The target is an antirestriction protein from Gammaproteobacteria.

Target sequence: MTELVLLSPEEIQKMRYDSFNQADLKAFQSLQAADYPTYSIAMAHTLYMWENTLFHEARRLSDNYRGAGIWETKSGFFVLQSDDVFTCETGYGETFELNALEFSIVANLFALSKVSIMSLNKNRDVNRRAVFFSDYIKDVISKNRDILNTRAIYILID

Starting nanobody sequence: DVQLVESGGGLVQPGGSLRLSCAASGFTSKNPTMGWFRQAPGKEREFIGAIGYNVGITYYAVSEKGRFTISRDNSKNTLYLQMNSLRPEDTAVYYCAAAWPLRGDLDSPESYDYWGQGTLVTVSS

Here is the predicted structure of the unmutated complex.
């Protein structure tokens, strides 16, 4: 299995968002560890909005997703563990078949876009985190063009 | 048809422990965020903590850190609050709550759409 190449701490620092970015990313990656991490209420609020929206988006994106499976957090976003192929359709009728990693990326980006919209001008701390994680995922895509159908991903989220 | 029913309340001595349960039903195909609140006589409803559905992400009010543990068993649709080292000031009616989706602040009662009827916990010698 080919693993994602993730961003280094130096690359995250260059993203020019907030001093909390590295700590929040590390906390996210450790959510399934036995020693459950400590994080701010702003991060908690972001995570719960993100998780709720993610499962809605996953069901909307593909009839193949039926709510089963475990979503891992080690990549810095939610990644479904599945060997299934997910058929996803654009708003214009074009379809793509995605593996679970690609499907997860699309679902996360839609979810974070919606969290960003819901928090805009209402909760700055949630909005900043949703934007950070969205940009983080896009940077991960760019580092992994050799194993991802990036054309399909970017067409689906446009 | 969403229902939340708390149980496990009662009288307990200071320093003791108690485990509350919240049986949830009617959440077909939904992955609610769930939380625990409490209300002492004459006081406002106070946030204790919350837990997510799939990953089990937990968050606790700062004042409750280290004594209380929230867990859920999705196969039984049940939320738990394990309370340790209980004190007389923990005497309150304890409520479980659910939101799908969470649209407001995690620690605000207004963010939760569904509530149980509550279970009384009395900490007294």
């Amino acid at each position: 299995m080919t693993e994602l190449v993730l961003l280094s701490p130096e690359e995250i620092q260059k993203m020019r968002y907030d001093s909390f970015n590295q700590a929040d990313l590390k906390a996210f990656q450790s959510l399934q560890a036995a020693d459950y991490p400590t994080y701010s209420i702003a991060m908690a609020h972001t995570l719960y909005m993100w998780e709720n929206t993610l499962f809605h988006e996953a069901r909307r994106l593909s009839d193949n997703y039926r709510g089963a499976g475990i979503w891992e957090t080690k990549s810095g976003f939610f990644v479904l563990q599945s060997d299934d192929v997910f058929t996803c359709e654009t708003g214009y009728g074009e379809t793509f078949e995605l593996n679970a990693l690609e499907f997860s990326i699309v679902a996360n980006l839609f979810a974070l876009s919606k969290v960003s919209i819901m928090s805009l001008n209402k909760n700055r701390d949630v909005n900043r985190r949703a934007v950070f994680f969205s940009d983080y995922i896009k940077d991960v895509i760019s580092k992994n063009r050799d194993i991802l159908n990036t054309r399909a991903i970017y067409i689906l989220i446009d | 048809d969403v229902q939340l029913v708390e149980s496990g309340g009662g009288l307990v001595q200071p320093g003791g422990s108690l485990r509350l349960s919240c049986a949830a039903s009617g959440f077909t195909s939904k992955n609610p965020t769930m939380g625990w609140f409490r209300q002492a006589p004459g006081k406002e409803r106070e946030f204790i903590g919350a837990i997510g559905y799939n990953v089990g992400i937990t968050y606790y009010a700062v004042s409750e850190k280290g004594r209380f543990t929230i867990s859920r068993d999705n196969s039984k649709n049940t939320l738990y609050l394990q309370m340790n080292s209980l004190r007389p000031e923990d005497t309150a009616v304890y409520y479980c709550a659910a939101a799908w989706p969470l649209r407001g602040d995690l620690d605000s009662p207004e963010s939760y759409d569904y509530w149980g009827q509550g279970t009384l916990v009395t900490v007294s010698s």

Every structure and binding outcome described here is computed, and none has been measured.

Trial 1 makes G52L+Y59E in the binder's CDR2. The starting design, which serves as the first reference, has no reliable pose, so neither old residue has assignable contacts. The variant is predicted to bind worse. It cannot be placed with confidence either, and the effects of the two substitutions cannot be separated.

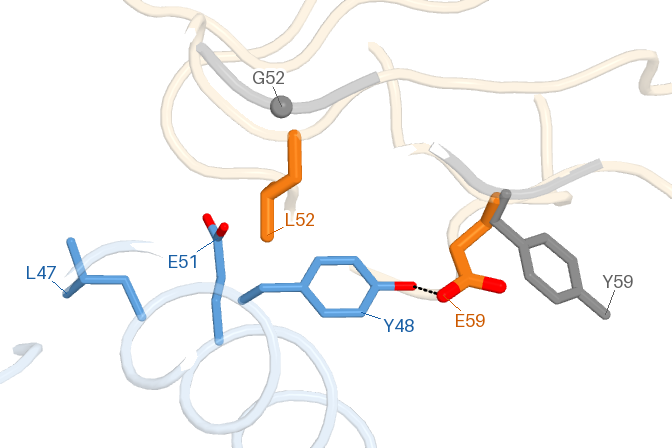
G52L+Y59E is shown near target L47, Y48 and E51, with the old binder laid onto the new pose, old side chains in gray, new ones in orange and target residues in blue. Only one of the repeated predictions is pictured each time, with dashes for its possible hydrogen bonds; the text goes by what most predictions agree on, which may be fewer bonds.

Trial 2 makes G52R alone, replacing the same CDR2 glycine, whose partners are undefined. The predicted effect is negative. The pose remains uncertain, so no contact explains the result.

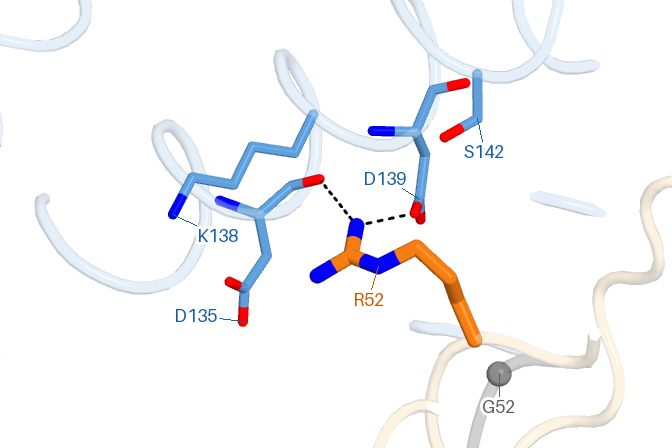
G52R is shown with target D135, K138, D139 and S142, the old binder laid onto the new pose.

Trial 3 makes Y53W at the next CDR2 position, where the tyrosine likewise has no assignable partners. The variant is predicted to bind far better and becomes the reference. It has a credible pose, in which W53 only grazes target E51. So slight a contact does not explain the gain, although the larger ring may help CDR2 take a shape that suits the target.

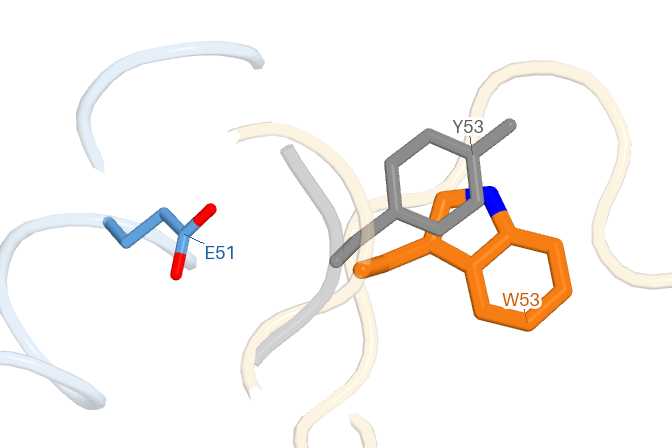
Y53W is shown beside target E51.

Trial 4 makes T58I in CDR2. The threonine hydrogen bonds to target Y36 and has a backbone hydrogen bond with Y39 in the same target loop. This variant comes out behind in the prediction. Isoleucine keeps the backbone bond and rests against Y36, but has no hydroxyl to offer it. Elsewhere, binder I57 gains packing against target L47 and Y48, while binder L102 loses its backbone bond with target N52. The added packing apparently does not repay the lost hydrogen bonds.

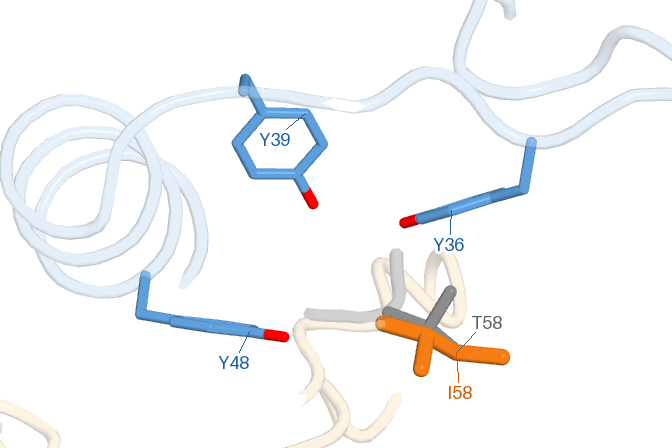
T58I is shown with target Y36, Y39 and Y48.

Trial 5 makes D107F in CDR3, where the aspartate lies against target I41. The variant is expected to be a much weaker binder, and its pose is no longer reliable. A hydrophobic ring might seem a natural partner for isoleucine, but the small size or the charge of aspartate may be needed to shape this loop.

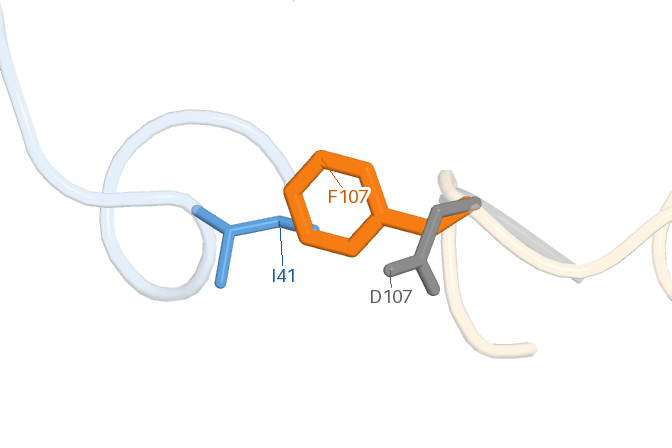
D107F is shown near target I41, the variant laid onto the earlier design's pose.

Trial 6 makes P32Y in CDR1, replacing a proline that brushes target N52. The predicted effect is strongly negative, and the binder has no dependable placement. Since the proline makes so little contact, its value probably lies in restraining the backbone or in taking up little room.

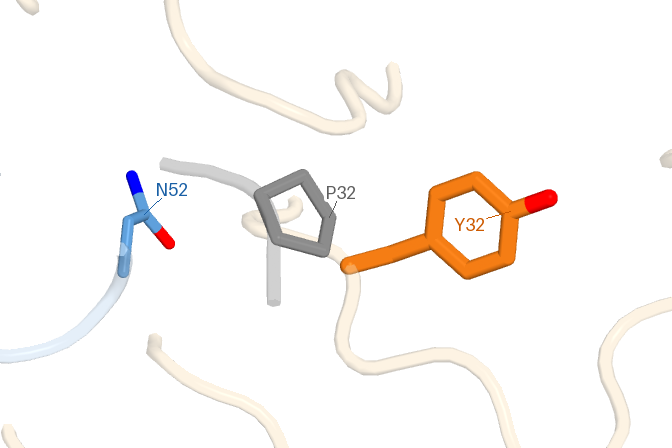
P32Y is shown beside target N52.

Trial 7 makes D107Y, returning to the CDR3 aspartate that sits against target I41. By the score, the variant is far inferior to the reference. No trustworthy pose emerges. Tyrosine fares much as phenylalanine does despite its hydroxyl, which suggests that the trouble is what they share: a bulky ring and no negative charge.

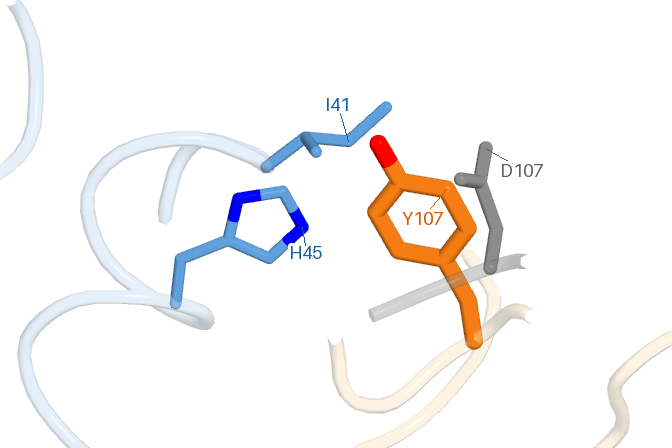
D107Y is shown with target I41 and H45.

Trial 8 makes G52Y in CDR2. In the current reference, this glycine lightly touches target Y48 and E51. The variant is predicted to bind far worse, and its position on the target becomes uncertain. Together with the leucine and arginine variants, this suggests that binder position 52 has little room for a large side chain, or needs backbone angles that favor glycine.

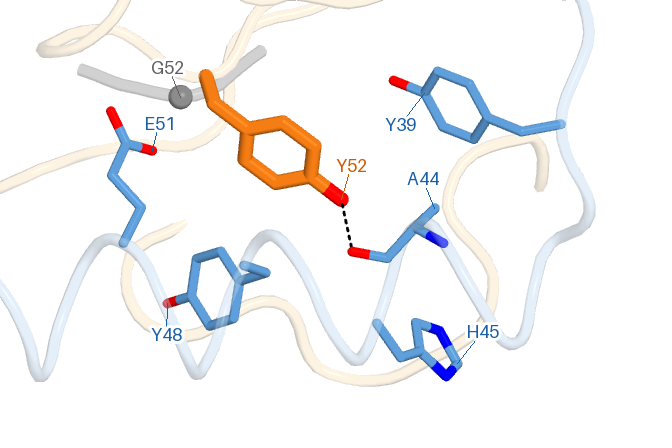
G52Y is shown with target Y39, A44, H45, Y48 and E51.

Trial 9 makes G104P in CDR3, where the glycine has a backbone hydrogen bond with target H45. The variant comes out far behind in the prediction, without a reliable pose. Proline restricts the backbone and has no amide hydrogen, so it may prevent the loop from turning as it must to meet H45.

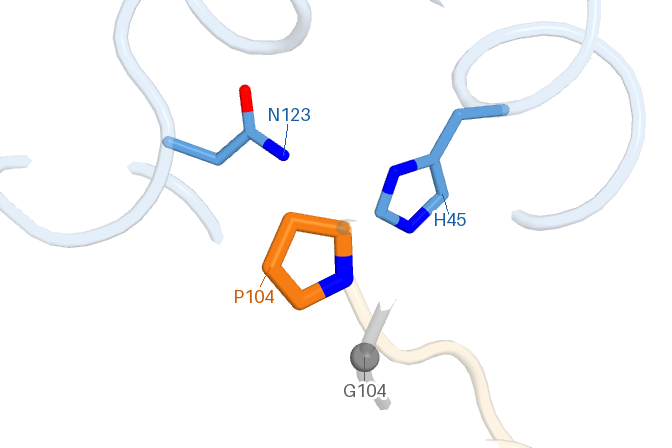
G104P is shown near target H45 and N123, the variant laid onto the earlier design's pose.

Trial 10 makes D105N in CDR3, at an aspartate in marginal contact with target H45 and N123. A weaker binder is expected. Asparagine keeps both light contacts, but binder L102 loses its backbone hydrogen bond with target N52. Removing the charge may therefore act indirectly, through a small rearrangement of CDR3 in this background.

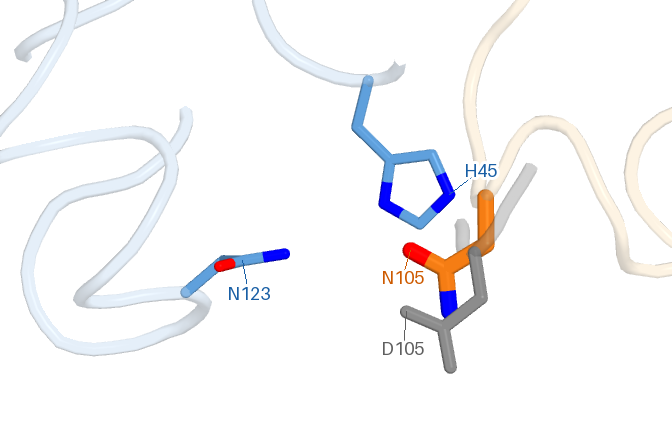
D105N is shown with target H45 and N123.

Trial 11 makes T33Q in CDR1. The threonine lies against target Y48 and hydrogen bonds to target N52, one helical turn away. The predicted effect is large and negative, and no new contacts can be assigned with confidence. Glutamine can also form hydrogen bonds, but it is probably too long to serve both partners as the compact threonine does.

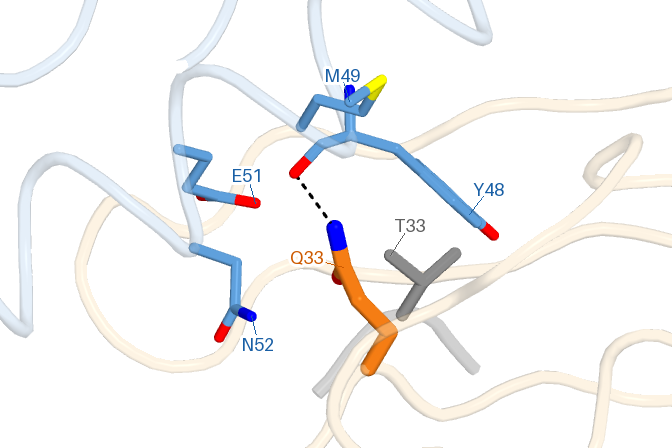
T33Q is shown with target Y48, M49, E51 and N52.

Trial 12 makes Y59W in CDR2. The tyrosine nestles against target Y39, S40, I41 and A44, hydrogen bonds to the backbone of I41, and has a backbone bond with target Y48. The variant is expected to be a far weaker binder. Its pose is unreliable, plausibly because the double ring of tryptophan is too large for a site that fits a single ring.

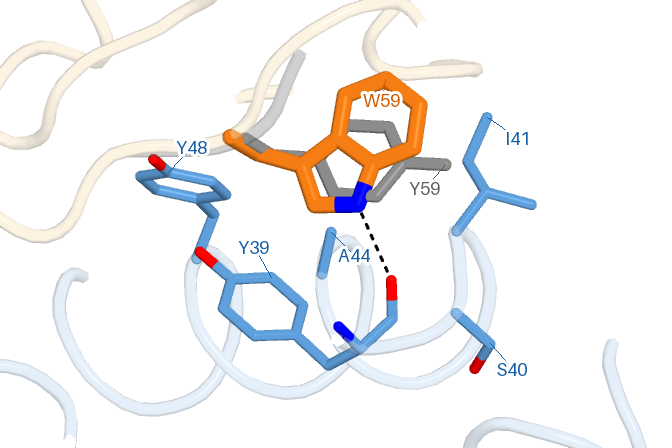
Y59W is shown with target Y39, S40, I41, A44 and Y48.

Trial 13 makes Y59N, replacing the same tyrosine in its seat among target Y39, S40, I41 and A44. The variant is predicted to bind much worse and cannot be placed reliably. Asparagine is polar and short, and probably leaves the space of the ring unfilled. The two trials together suggest that this site is selective for size and shape.

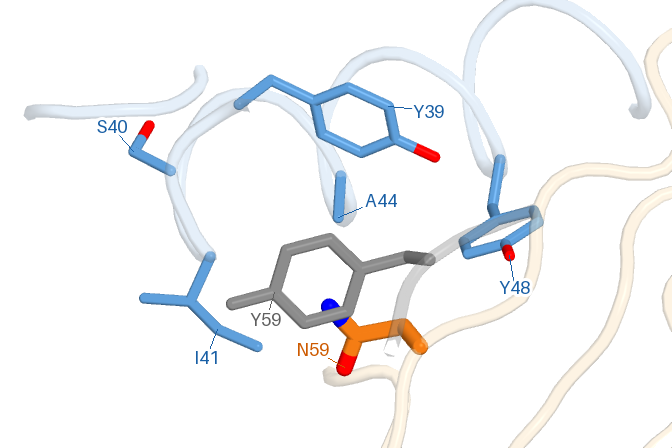
Y59N is shown with target Y39, S40, I41, A44 and Y48.

Trial 14 makes V55I in CDR2. The valine contacts target E51, F55 and F78 and has a backbone hydrogen bond with E51. This variant comes out ahead in the prediction and becomes the reference, now carrying Y53W+V55I. Isoleucine keeps the same partners and the backbone bond. It preserves the branching of valine and adds one carbon, which probably fills the space beside the two phenylalanines more fully.

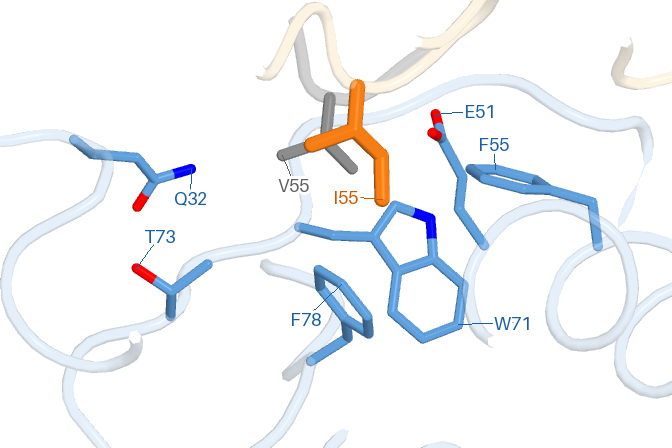
V55I is shown with target Q32, E51, F55, W71, T73 and F78.

Trial 15 makes N54F+L106Y. Binder N54, in CDR2, rests on target F55, while binder L106, in CDR3, contacts target I41 and Y48. The pair is far inferior by the score. The new phenylalanine reaches target E51, L54, F55, Y65 and W71, and the new tyrosine meets target A44, H45 and Y48.

The pose also shifts. Binder G56 and Y59 gain hydrogen bonds with target E51, but binder N31 and A50 lose their backbone bonds with target N52 and Y48, respectively, and binder I57 leaves target L31. The larger side chains seem to win contacts at the expense of the existing fit, though neither can be blamed alone.

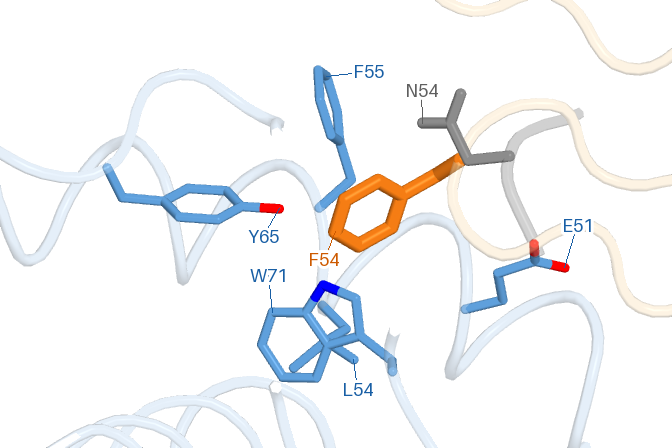
N54F is shown with target E51, L54, F55, Y65 and W71.

Trial 16 makes Y59F+D105N. In the reference, the CDR2 tyrosine contacts target Y39, S40, I41 and A44 and has a backbone bond with target Y48, while the CDR3 aspartate grazes target H45 and N123. The predicted effect is positive, and both substitutions pass into the reference. F59 keeps those contacts of the tyrosine, and N105 lightly touches only H45.

The ring evidently fits without its hydroxyl. Since D105N alone is unfavorable in trial 10, it is tempting to credit Y59F. However, the background has changed and Y59F is not tested alone, so the gain belongs to the pair.

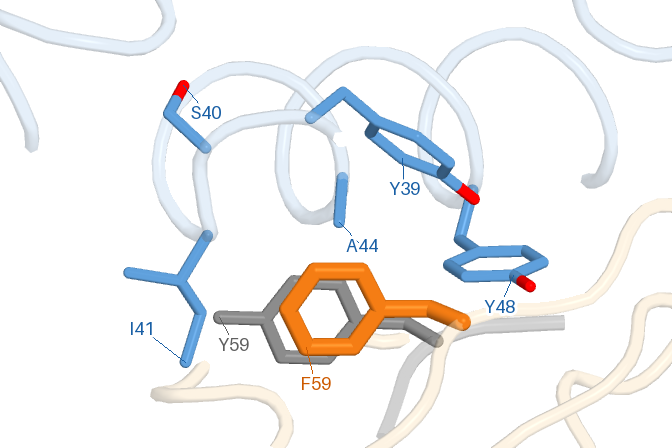
Y59F is shown with target Y39, S40, I41, A44 and Y48.

Trial 17 makes N54L+N105D, replacing the CDR2 asparagine that rests on target F55 and the CDR3 asparagine that brushes target H45. The variant is predicted to bind worse. The leucine contacts target E51, F55, W71 and F78, and the restored aspartate grazes target H45 and N123. Binder L54 and W53 gain backbone bonds with target E51, while binder I55 loses its bond and packing there and binder N31 its packing. Leucine may compete with I55 for the same patch, but its effect is not separated from that of N105D.

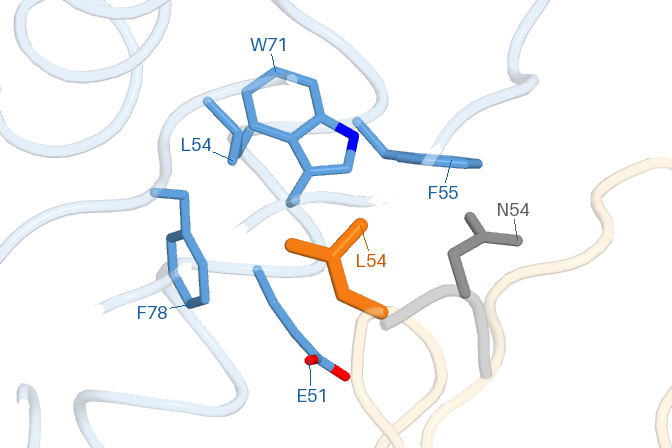
N54L is shown with target E51, L54, F55, W71 and F78.

Trial 18 makes I51W+L106T. Binder I51, in CDR2, only skims target Y48, whereas binder L106, in CDR3, lies against target I41, A44 and Y48. In the prediction this variant comes out far behind, and its pose is uncertain. Tryptophan may distort CDR2, and the shorter, more polar threonine may cover the hydrophobic face of the target helix poorly. Either or both could account for the result.

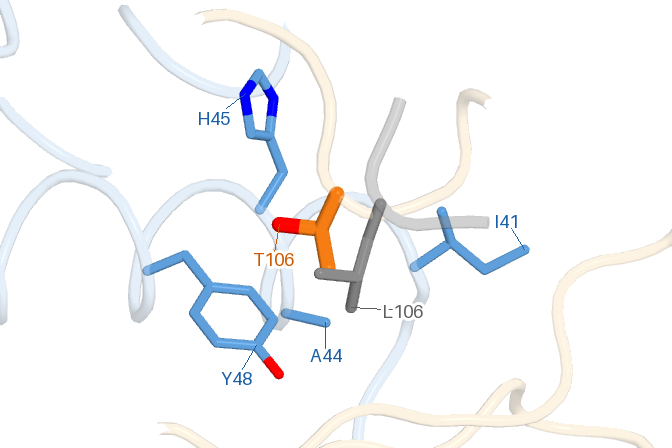
L106T is shown with target I41, A44, H45 and Y48.

The best design overall is the reference from trial 16, which carries Y53W+V55I+Y59F+D105N. It is predicted to bind far better than the start, and its interface is modelled with moderate confidence.

Final sequence: DVQLVESGGGLVQPGGSLRLSCAASGFTSKNPTMGWFRQAPGKEREFIGAIGWNIGITFYAVSEKGRFTISRDNSKNTLYLQMNSLRPEDTAVYYCAAAWPLRGNLDSPESYDYWGQGTLVTVSS

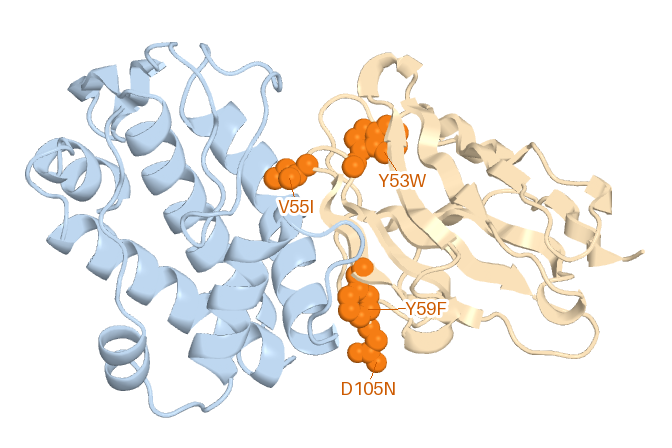
The whole final complex is shown with the target in pale blue, the binder in pale orange and the side chains that differ from the start as orange spheres.

The predictions favor a binder that covers the helical target surface formed by I41, A44, Y48, E51, N52 and F55, and reaches the adjoining target loop from Y36 to S40. CDR2 carries much of this interface. Binder position 59 is best served by a single aromatic ring, phenylalanine or tyrosine, and position 55 by a branched hydrophobic residue, with isoleucine preferred to valine against target F55, W71 and F78. Tryptophan is favored at binder position 53 despite little direct contact, and threonine over isoleucine at 58. Binder A50, I57 and F59 all make backbone hydrogen bonds with target Y48.

Around this core, the predictions favor keeping the binder's compact, polar T33 against target Y48 and N52, its aliphatic L106 on the helix, and its small, acidic D107 beside target I41, although L106 is varied only in pairs. Binder N31 and L102 add backbone bonds with target N52, and framework residues Y60 and K65 meet target Y36 and T38.

The predictions disfavor large side chains at binder positions 52 and 107, tryptophan or asparagine at 59, and the substitutions P32Y, T33Q and G104P. Hydrophobic residues at 54 and tryptophan at 51 also call for caution, though that evidence comes from paired substitutions. On this target, the predictions reward a close fit that preserves the existing hydrogen bonds over extra contact that displaces them.